The surface covered by the binder was a helical face of Avd, a diversity-generating retroelement protein from Halomonas, where tyrosines and small side chains lay among charged residues. The binder was a nanobody (VHH). All structures and outcomes described here were computed, so each verdict reflects a predicted interface and not a measured affinity.

Target sequence: METNPPQGPGHVIQPPKERSSLDLVDKCEEMMGQAYEFIRHFPKHQQHSLGADIRETMTRLLHLVYRCARRFHKKTTLEDLIVEIDFLRSQVRVAYNSRFIDVKKYTKWAAMNDEIGRMIGGWYKRLQEANEKGRGKAENRRHQ

Starting nanobody: EVQLVESGGGLVQAGGSLRLSCVASGILVEDEPMAWYRQPPGNERDWVATIYREEIEYADSVKGRFTVSRDNAKNTLYLQMNSLEPEDTATYYCWDVFNNIWGQGTLVTVSS

Computed backbone of the complex, before any changes:
């Protein structure tokens, strides 16, 4: 067996199992809720331009988190998550540099995204460490 | 390489004052939005203040008690903390927002 998910679709709907006190899905949802409030105060035409672009990016980010939670081979999805959070950071900086948000809103939004980015980076680092340990064991066996 | 090094933390009694410093290298503090954050024991990081060019903003909980400033000649960001309360106990971090670089933090303990 093994490819057949024994439980069928949706069995791995849970957020990534990072830490008991932190939940990546929960942090993304919290950030998105705050971001919708910030976007509501963009100039009206920008709510449908940059605001829409940012909403699309945040939706993709959350989708990638769920996809990563369900994939057995996570590396590519984690790399996509890293790119997506970096892209969001640039869009938020554009909003600030364009004066759609003030420095207080920018700092708060940037900090929420930094926390999310650190969680993604920690996940990626642990995956890389696990792969290195596995490689080291295989090499050790070959030398014997 | 960008580095931020905080200092000036310590133990102080309620009502007292401390000044924290954040010495930067690899960037100029006047060119970047710089922020102070704090992390109380067992809690998440909370925003304290941000300074960028002529804009300065403070969290409501510290407004009127804390002041952010810069010394561009020393490439240093300061946080002057007055009228300290036990709830101000935390590790304080400076943050280069554009580059997403954090310092290592400096511990402030306010005893009652």
């Amino acid at each position: 067996m093994e490819t057949n998910p024994p439980q069928g679709p949706g069995h791995v709907i849970q957020p990534p199992k990072e830490r008991s006190s932190l939940d990546l899905v929960d942090k993304c949802e919290e950030m998105m809720g705050q971001a919708y409030e910030f976007i509501r105060h963009f100039p009206k035409h920008q709510q449908h331009s940059l605001g829409a672009d940012i909403r699309e990016t945040m939706t993709r980010l959350l989708h990638l988190v769920y996809r990563c939670a369900r994939r057995f081979h996570k590396k590519t999805t984690l790399e996509d998550l890293i790119v997506e959070i970096d892209f969001l950071r640039s869009q938020v900086r554009v909003a600030y540099n364009s004066r759609f948000i003030d420095v207080k809103k920018y700092t708060k939004w940037a900090a929420m995204n930094d926390e999310i980015g650190r969680m993604i980076g920690g996940w990626y680092k642990r995956l890389q460490e696990a792969n290195e340990k596995g490689r080291g064991k295989a090499e050790n066996r070959r030398h014997q | 390489e960008v580095q931020l090094v905080e200092s000036g933390g310590g133990l102080v009694q309620a009502g007292g004052s401390l000044r924290l410093s954040c010495v930067a290298s690899g960037i100029l503090v006047e060119d970047e939005p710089m922020a102070w954050y704090r992390q109380p024991p067992g809690n998440e990081r909370d925003w304290v203040a941000t300074i960028y060019r002529e804009e300065i903003e403070y969290a409501d909980s510290v407004k009127g008690r804390f002041t952010v400033s810069r010394d561009n000649a020393k490439n240093t960001l300061y946080l002057q903390m007055n009228s300290l309360e036990p709830e101000d106990t935390a590790t304080y971090y400076c943050w280069d927002v554009f580059n997403n670089i954090w310092g290592q933090g400096t511990l402030v303990t306010v005893s009652s």

Residues were numbered sequentially along each chain, not by an antibody scheme. In the starting model, the binder's CDR2 met target Y96, R99, V103, K104 and T107, while its CDR3 covered target R89, R93, Y106, A110, A111 and D114. Framework residues Y37 and W47 of the binder added packing around target T107.

Round 1 tested E57W+N100K on the starting design, and the predicted effect was negative. Binder E57 had rested against target K104, while binder N100 had touched target R89 and hydrogen-bonded to target D114. The variant could not be placed reliably, so its contacts were unknown. Losing an acid beside a lysine, or bringing a positive charge near an arginine, could each have been costly.

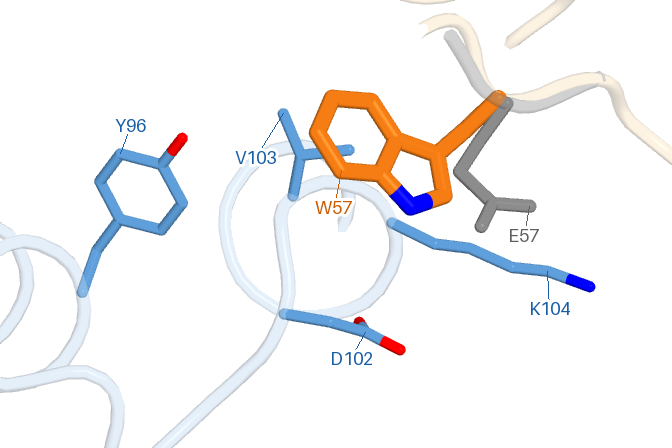
E57W overlaid on the earlier pose, with the old side chain in gray, the new one in orange, and target Y96, D102, V103 and K104 in blue. In every panel, a dashed line is a polar contact in that particular model; the text counts only contacts that most of the models share.

In round 2, Y52F+E55R was predicted to destabilize the complex. Both CDR2 residues had engaged target Y96, Y52 by packing and E55 by a hydrogen bond, and E55 had also formed a salt bridge with target R99. No dependable arrangement emerged, but the charge reversal plausibly turned that attraction into repulsion.

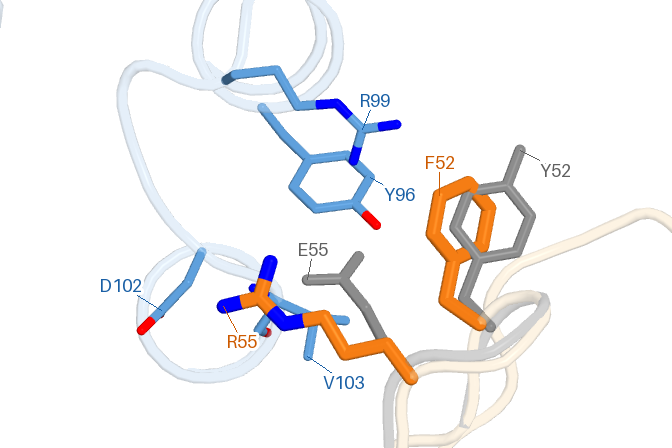
Y52F+E55R overlaid on the earlier pose, beside target Y96, R99, D102 and V103.

Round 3 introduced T50P+F98V, and the modelled interface deteriorated. Binder T50, in CDR2, had hydrogen-bonded to target T107. Binder F98, in CDR3, had lain against target R93 and Y106, with its backbone hydrogen-bonded to that arginine. The variant's position was uncertain, perhaps because proline removed a hydroxyl and constrained the backbone, or because valine lacked the ring's reach.

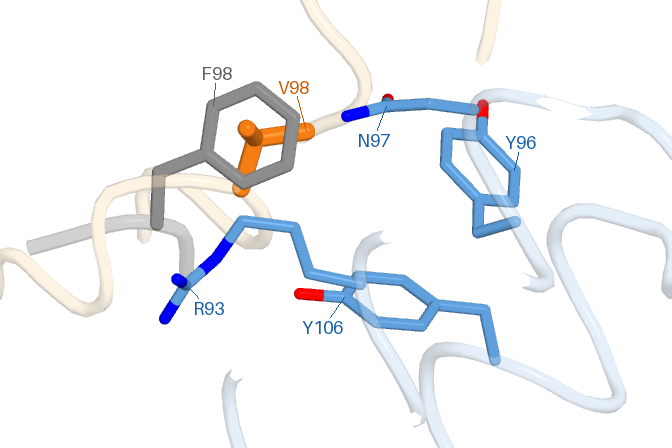
F98V with target R93, Y96, N97 and Y106.

E55T+F98L, in round 4, was predicted to be harmful. Threonine could not reproduce the salt bridge from binder E55 to target R99, and leucine offered no flat ring to target R93 and Y106. Either loss might explain why the variant found no clear binding mode. The starting design remained the best design so far.

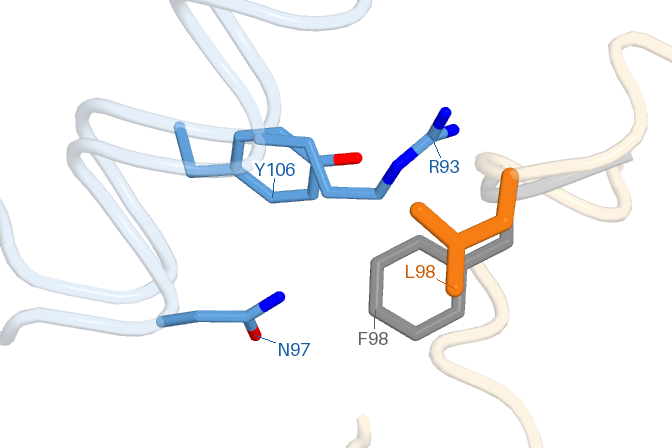
F98L superimposed on the earlier pose, near target R93, N97 and Y106.

Round 5 brought P33V+E54D, and the modelled interface improved greatly. In CDR1, binder P33 had only grazed target Y106, whereas V33 packed against it. Binder position 54, in CDR2, made no lasting target contact with either side chain. A better hydrophobic fit against the tyrosine ring was the simplest reading, although an indirect contribution from D54 could not be excluded. Both replacements were carried forward.

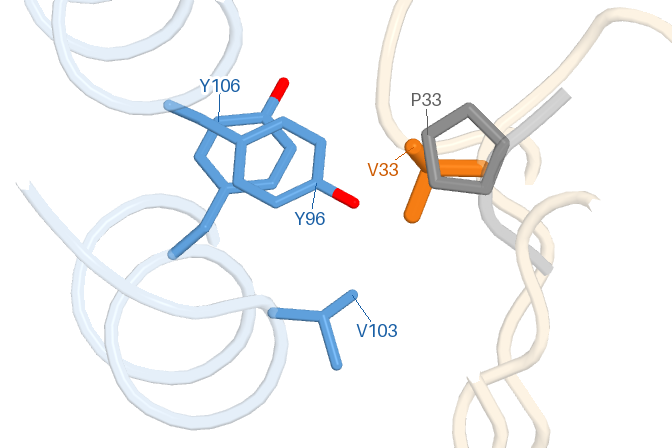
P33V with target Y96, V103 and Y106.

In round 6, Y52F+N100I had a strongly negative predicted effect relative to the round 5 design. The binder adopted a different pose, in which its F52 touched target Y96, V103, Y106 and T107, where Y52 had touched only the first. Binder I100, however, lost the asparagine's contacts with target R89 and D114. The wider packing at one position may therefore have reflected a displaced binder more than a better fit.

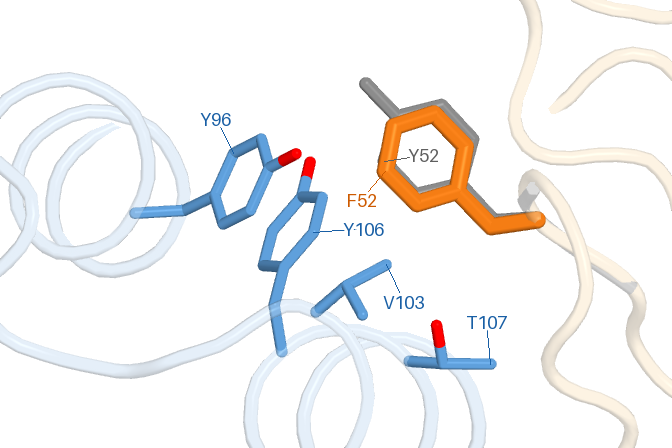
Y52F with target Y96, V103, Y106 and T107, the old binder superimposed on the new pose.

Round 7 combined V97T+N100G in CDR3, which was predicted to destabilize the complex severely. Binder V97 had packed against target Y106, and threonine put a hydroxyl in place of one of its methyl groups. Glycine removed the binder side chain that had reached target R89 and D114. With no trustworthy placement of the variant, this round alone could not distinguish the two effects.

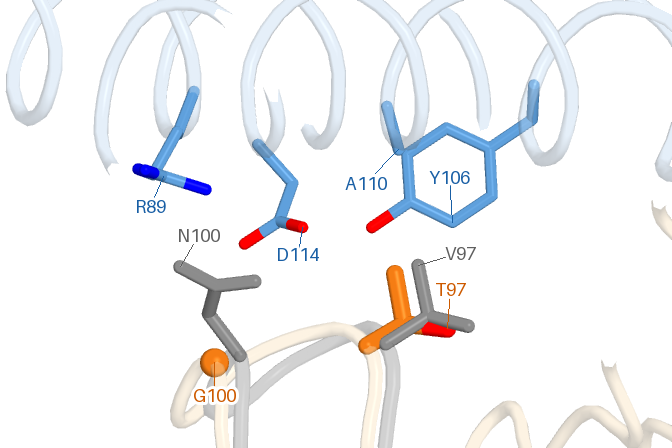
V97T+N100G overlaid on the earlier pose, with target R89, Y106, A110 and D114.

With F98L+N100I in round 8, the modelled interface deteriorated sharply. In the best design so far, binder F98 lay against target R93, Y96 and Y106, and binder N100 still hydrogen-bonded to target D114. The variant had no well-defined pose, suggesting that aliphatic side chains were a poor substitute for the ring, the amide or both.

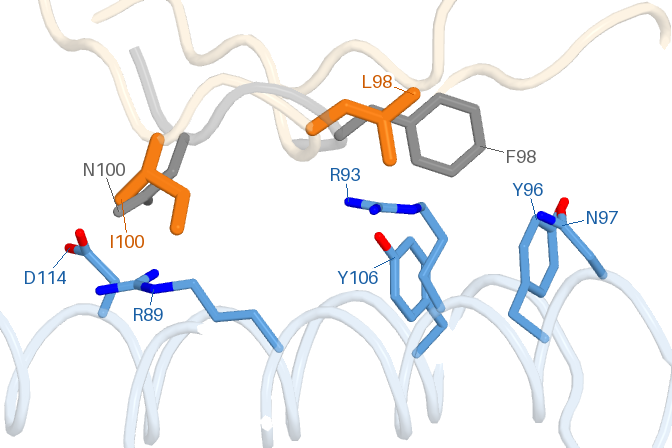
F98L+N100I overlaid on the earlier pose, among target R89, R93, Y96, Y106 and D114.

Round 9 tested W95R+F98N, predicted to be very harmful. Binder W95, in CDR3, had covered target A110, A111 and D114, where the short alanines left room for a broad ring. Exchanging both it and binder F98 for polar residues probably removed much of the loop's nonpolar packing, although the new contacts could not be determined.

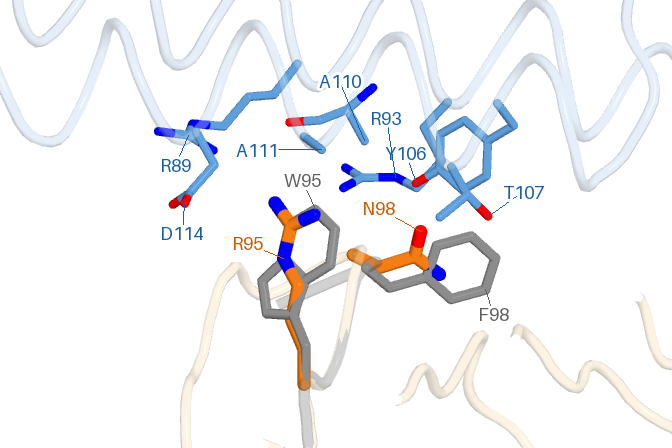
W95R+F98N superimposed on the earlier pose, with target R93, Y106, A110, A111 and D114.

For E57N+F98Y, in round 10, the predicted effect was strongly negative. Asparagine removed the binder's charge beside target K104, while tyrosine kept the ring that had faced target R93, Y96 and Y106 but added a hydroxyl. The complex was too uncertain to show whether that hydroxyl fitted poorly or the lost charge mattered more.

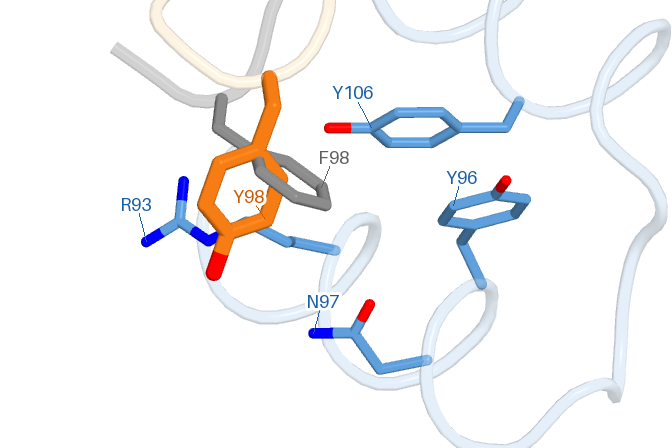
F98Y with target R93, Y96, N97 and Y106.

In round 11, V33D+F98L was predicted to destabilize the complex greatly. Both original binder residues had packed against target Y106, and the variant could not be positioned with confidence. Burying aspartate against an aromatic ring would be expected to be costly, but F98L had also appeared in earlier losing pairs, so the blame could not be assigned.

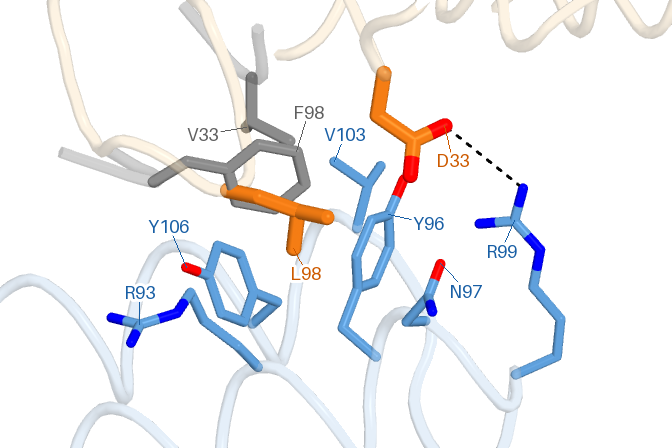
V33D+F98L with target R93, Y96, V103 and Y106.

Round 12 introduced Y52E+V97L, and the modelled interface deteriorated markedly. Glutamate removed the binder ring that had lain against target Y96, while leucine lengthened the side chain facing target Y106. No reliable pose resulted, leaving lost aromatic packing and crowding as possible explanations.

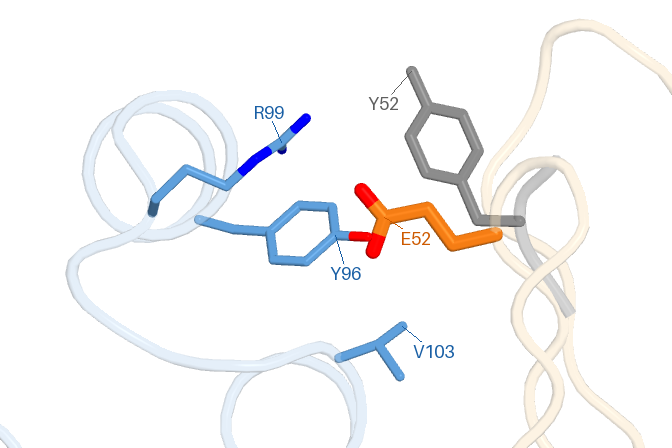
Y52E overlaid on the earlier pose, near target Y96, R99 and V103.

Y52L+V97R, at the same positions in round 13, was predicted to be highly harmful. Leucine kept a nonpolar partner for target Y96 but not a flat one, and arginine put a long, charged side chain where a compact valine had met target Y106. Either mismatch could have accounted for the variant's unsettled placement.

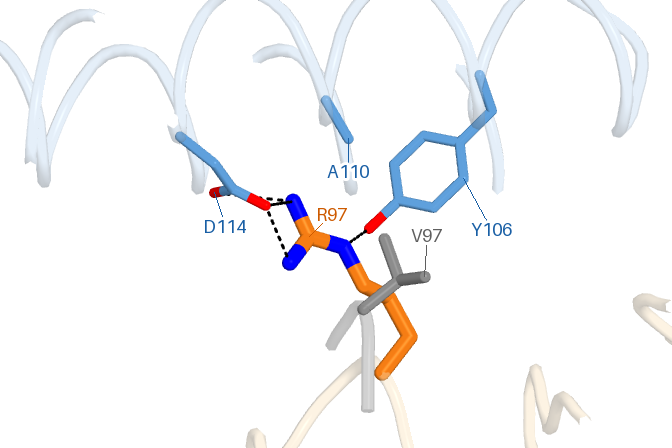
V97R with target Y106, A110 and D114.

Round 14 tested L28I+N100G, which was predicted to stabilize the complex greatly. Binder position 28, in CDR1, had no persistent target contact before or after, and binder G100 only brushed target R89 and D114, giving up the asparagine's hydrogen bond. Elsewhere, binder T50 gained packing with target V103, and binder F98 with target R89, while binder Y37 lost contact with target A111. Framework residue E44 of the binder lost both its salt bridge to target K27 and its proximity to the like-charged target E115.

These contacts did not clearly explain so large a gain. Glycine may have let CDR3 settle differently, or isoleucine may have adjusted CDR1. Because N100G had also been made on the same parent in round 7, the contrast pointed to harm from V97T, help from L28I, or both. Both replacements of this round were carried forward.

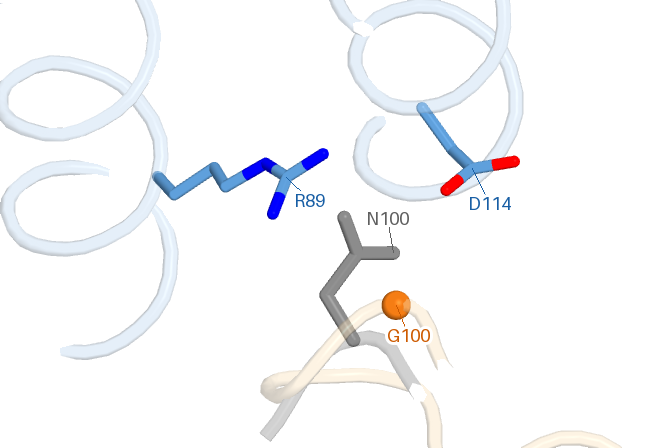
N100G with target R89 and D114.

In round 15, W95Y+V97I had a strongly negative predicted effect relative to the round 14 design. Tyrosine offered a smaller ring to target A110, A111 and D114, and isoleucine added bulk beside target Y106. Although both replacements were conservative, the binder could no longer be placed reliably, suggesting that shape mattered closely at one or both positions.

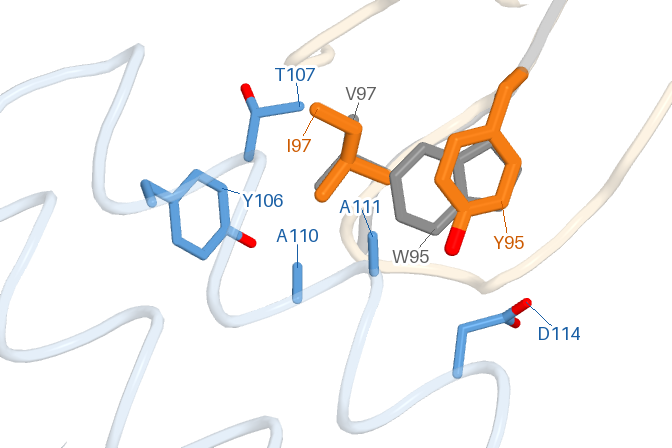
W95Y+V97I overlaid on the earlier pose, with target Y106, T107, A110, A111 and D114.

The best design overall was that of round 14, carrying L28I+P33V+E54D+N100G. Its interface was modelled with confidence and was greatly improved over the start.

Final nanobody: EVQLVESGGGLVQAGGSLRLSCVASGIIVEDEVMAWYRQPPGNERDWVATIYRDEIEYADSVKGRFTVSRDNAKNTLYLQMNSLEPEDTATYYCWDVFNGIWGQGTLVTVSS

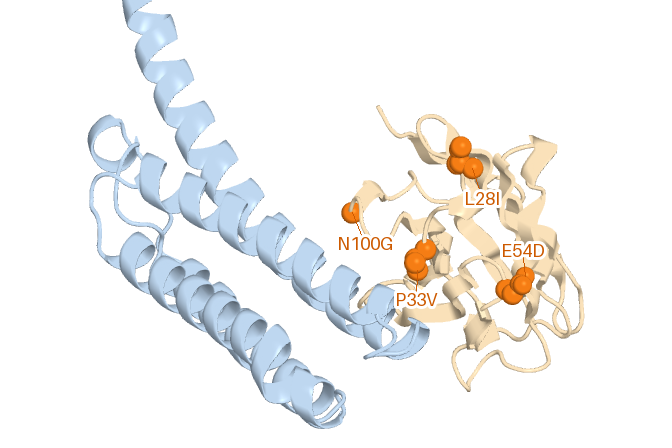
The whole final complex, with the target in pale blue, the binder in pale orange and the side chains of L28I+P33V+E54D+N100G as orange spheres.

Taken together, the predictions favored a binder that covered this helical face with closely fitted nonpolar side chains. Compact valines at binder positions 33 and 97 met target Y106, and binder V33 and Y52 met target Y96. Binder W95 spread over target A110, A111 and D114, while binder F98 lay against target R89 and R93. Hydrogen bonds ran from binder T50 to target T107, binder E55 to target Y96, and binder framework W102 to target D114, with binder Y37 and W47 packing around target T107. Binder position 100 needed no side chain, at least alongside I28.

The predictions disfavored pairs that put a charge at binder positions 33, 52, 95 or 97, placed lysine or isoleucine at 100, or removed T50, E55 or E57. Every pair that altered binder Y52, W95, V97 or F98 also lost ground, even with similar side chains. Since replacements always came in pairs, these preferences were inferences, but they favored keeping that aromatic and valine core intact and exploring at its edges.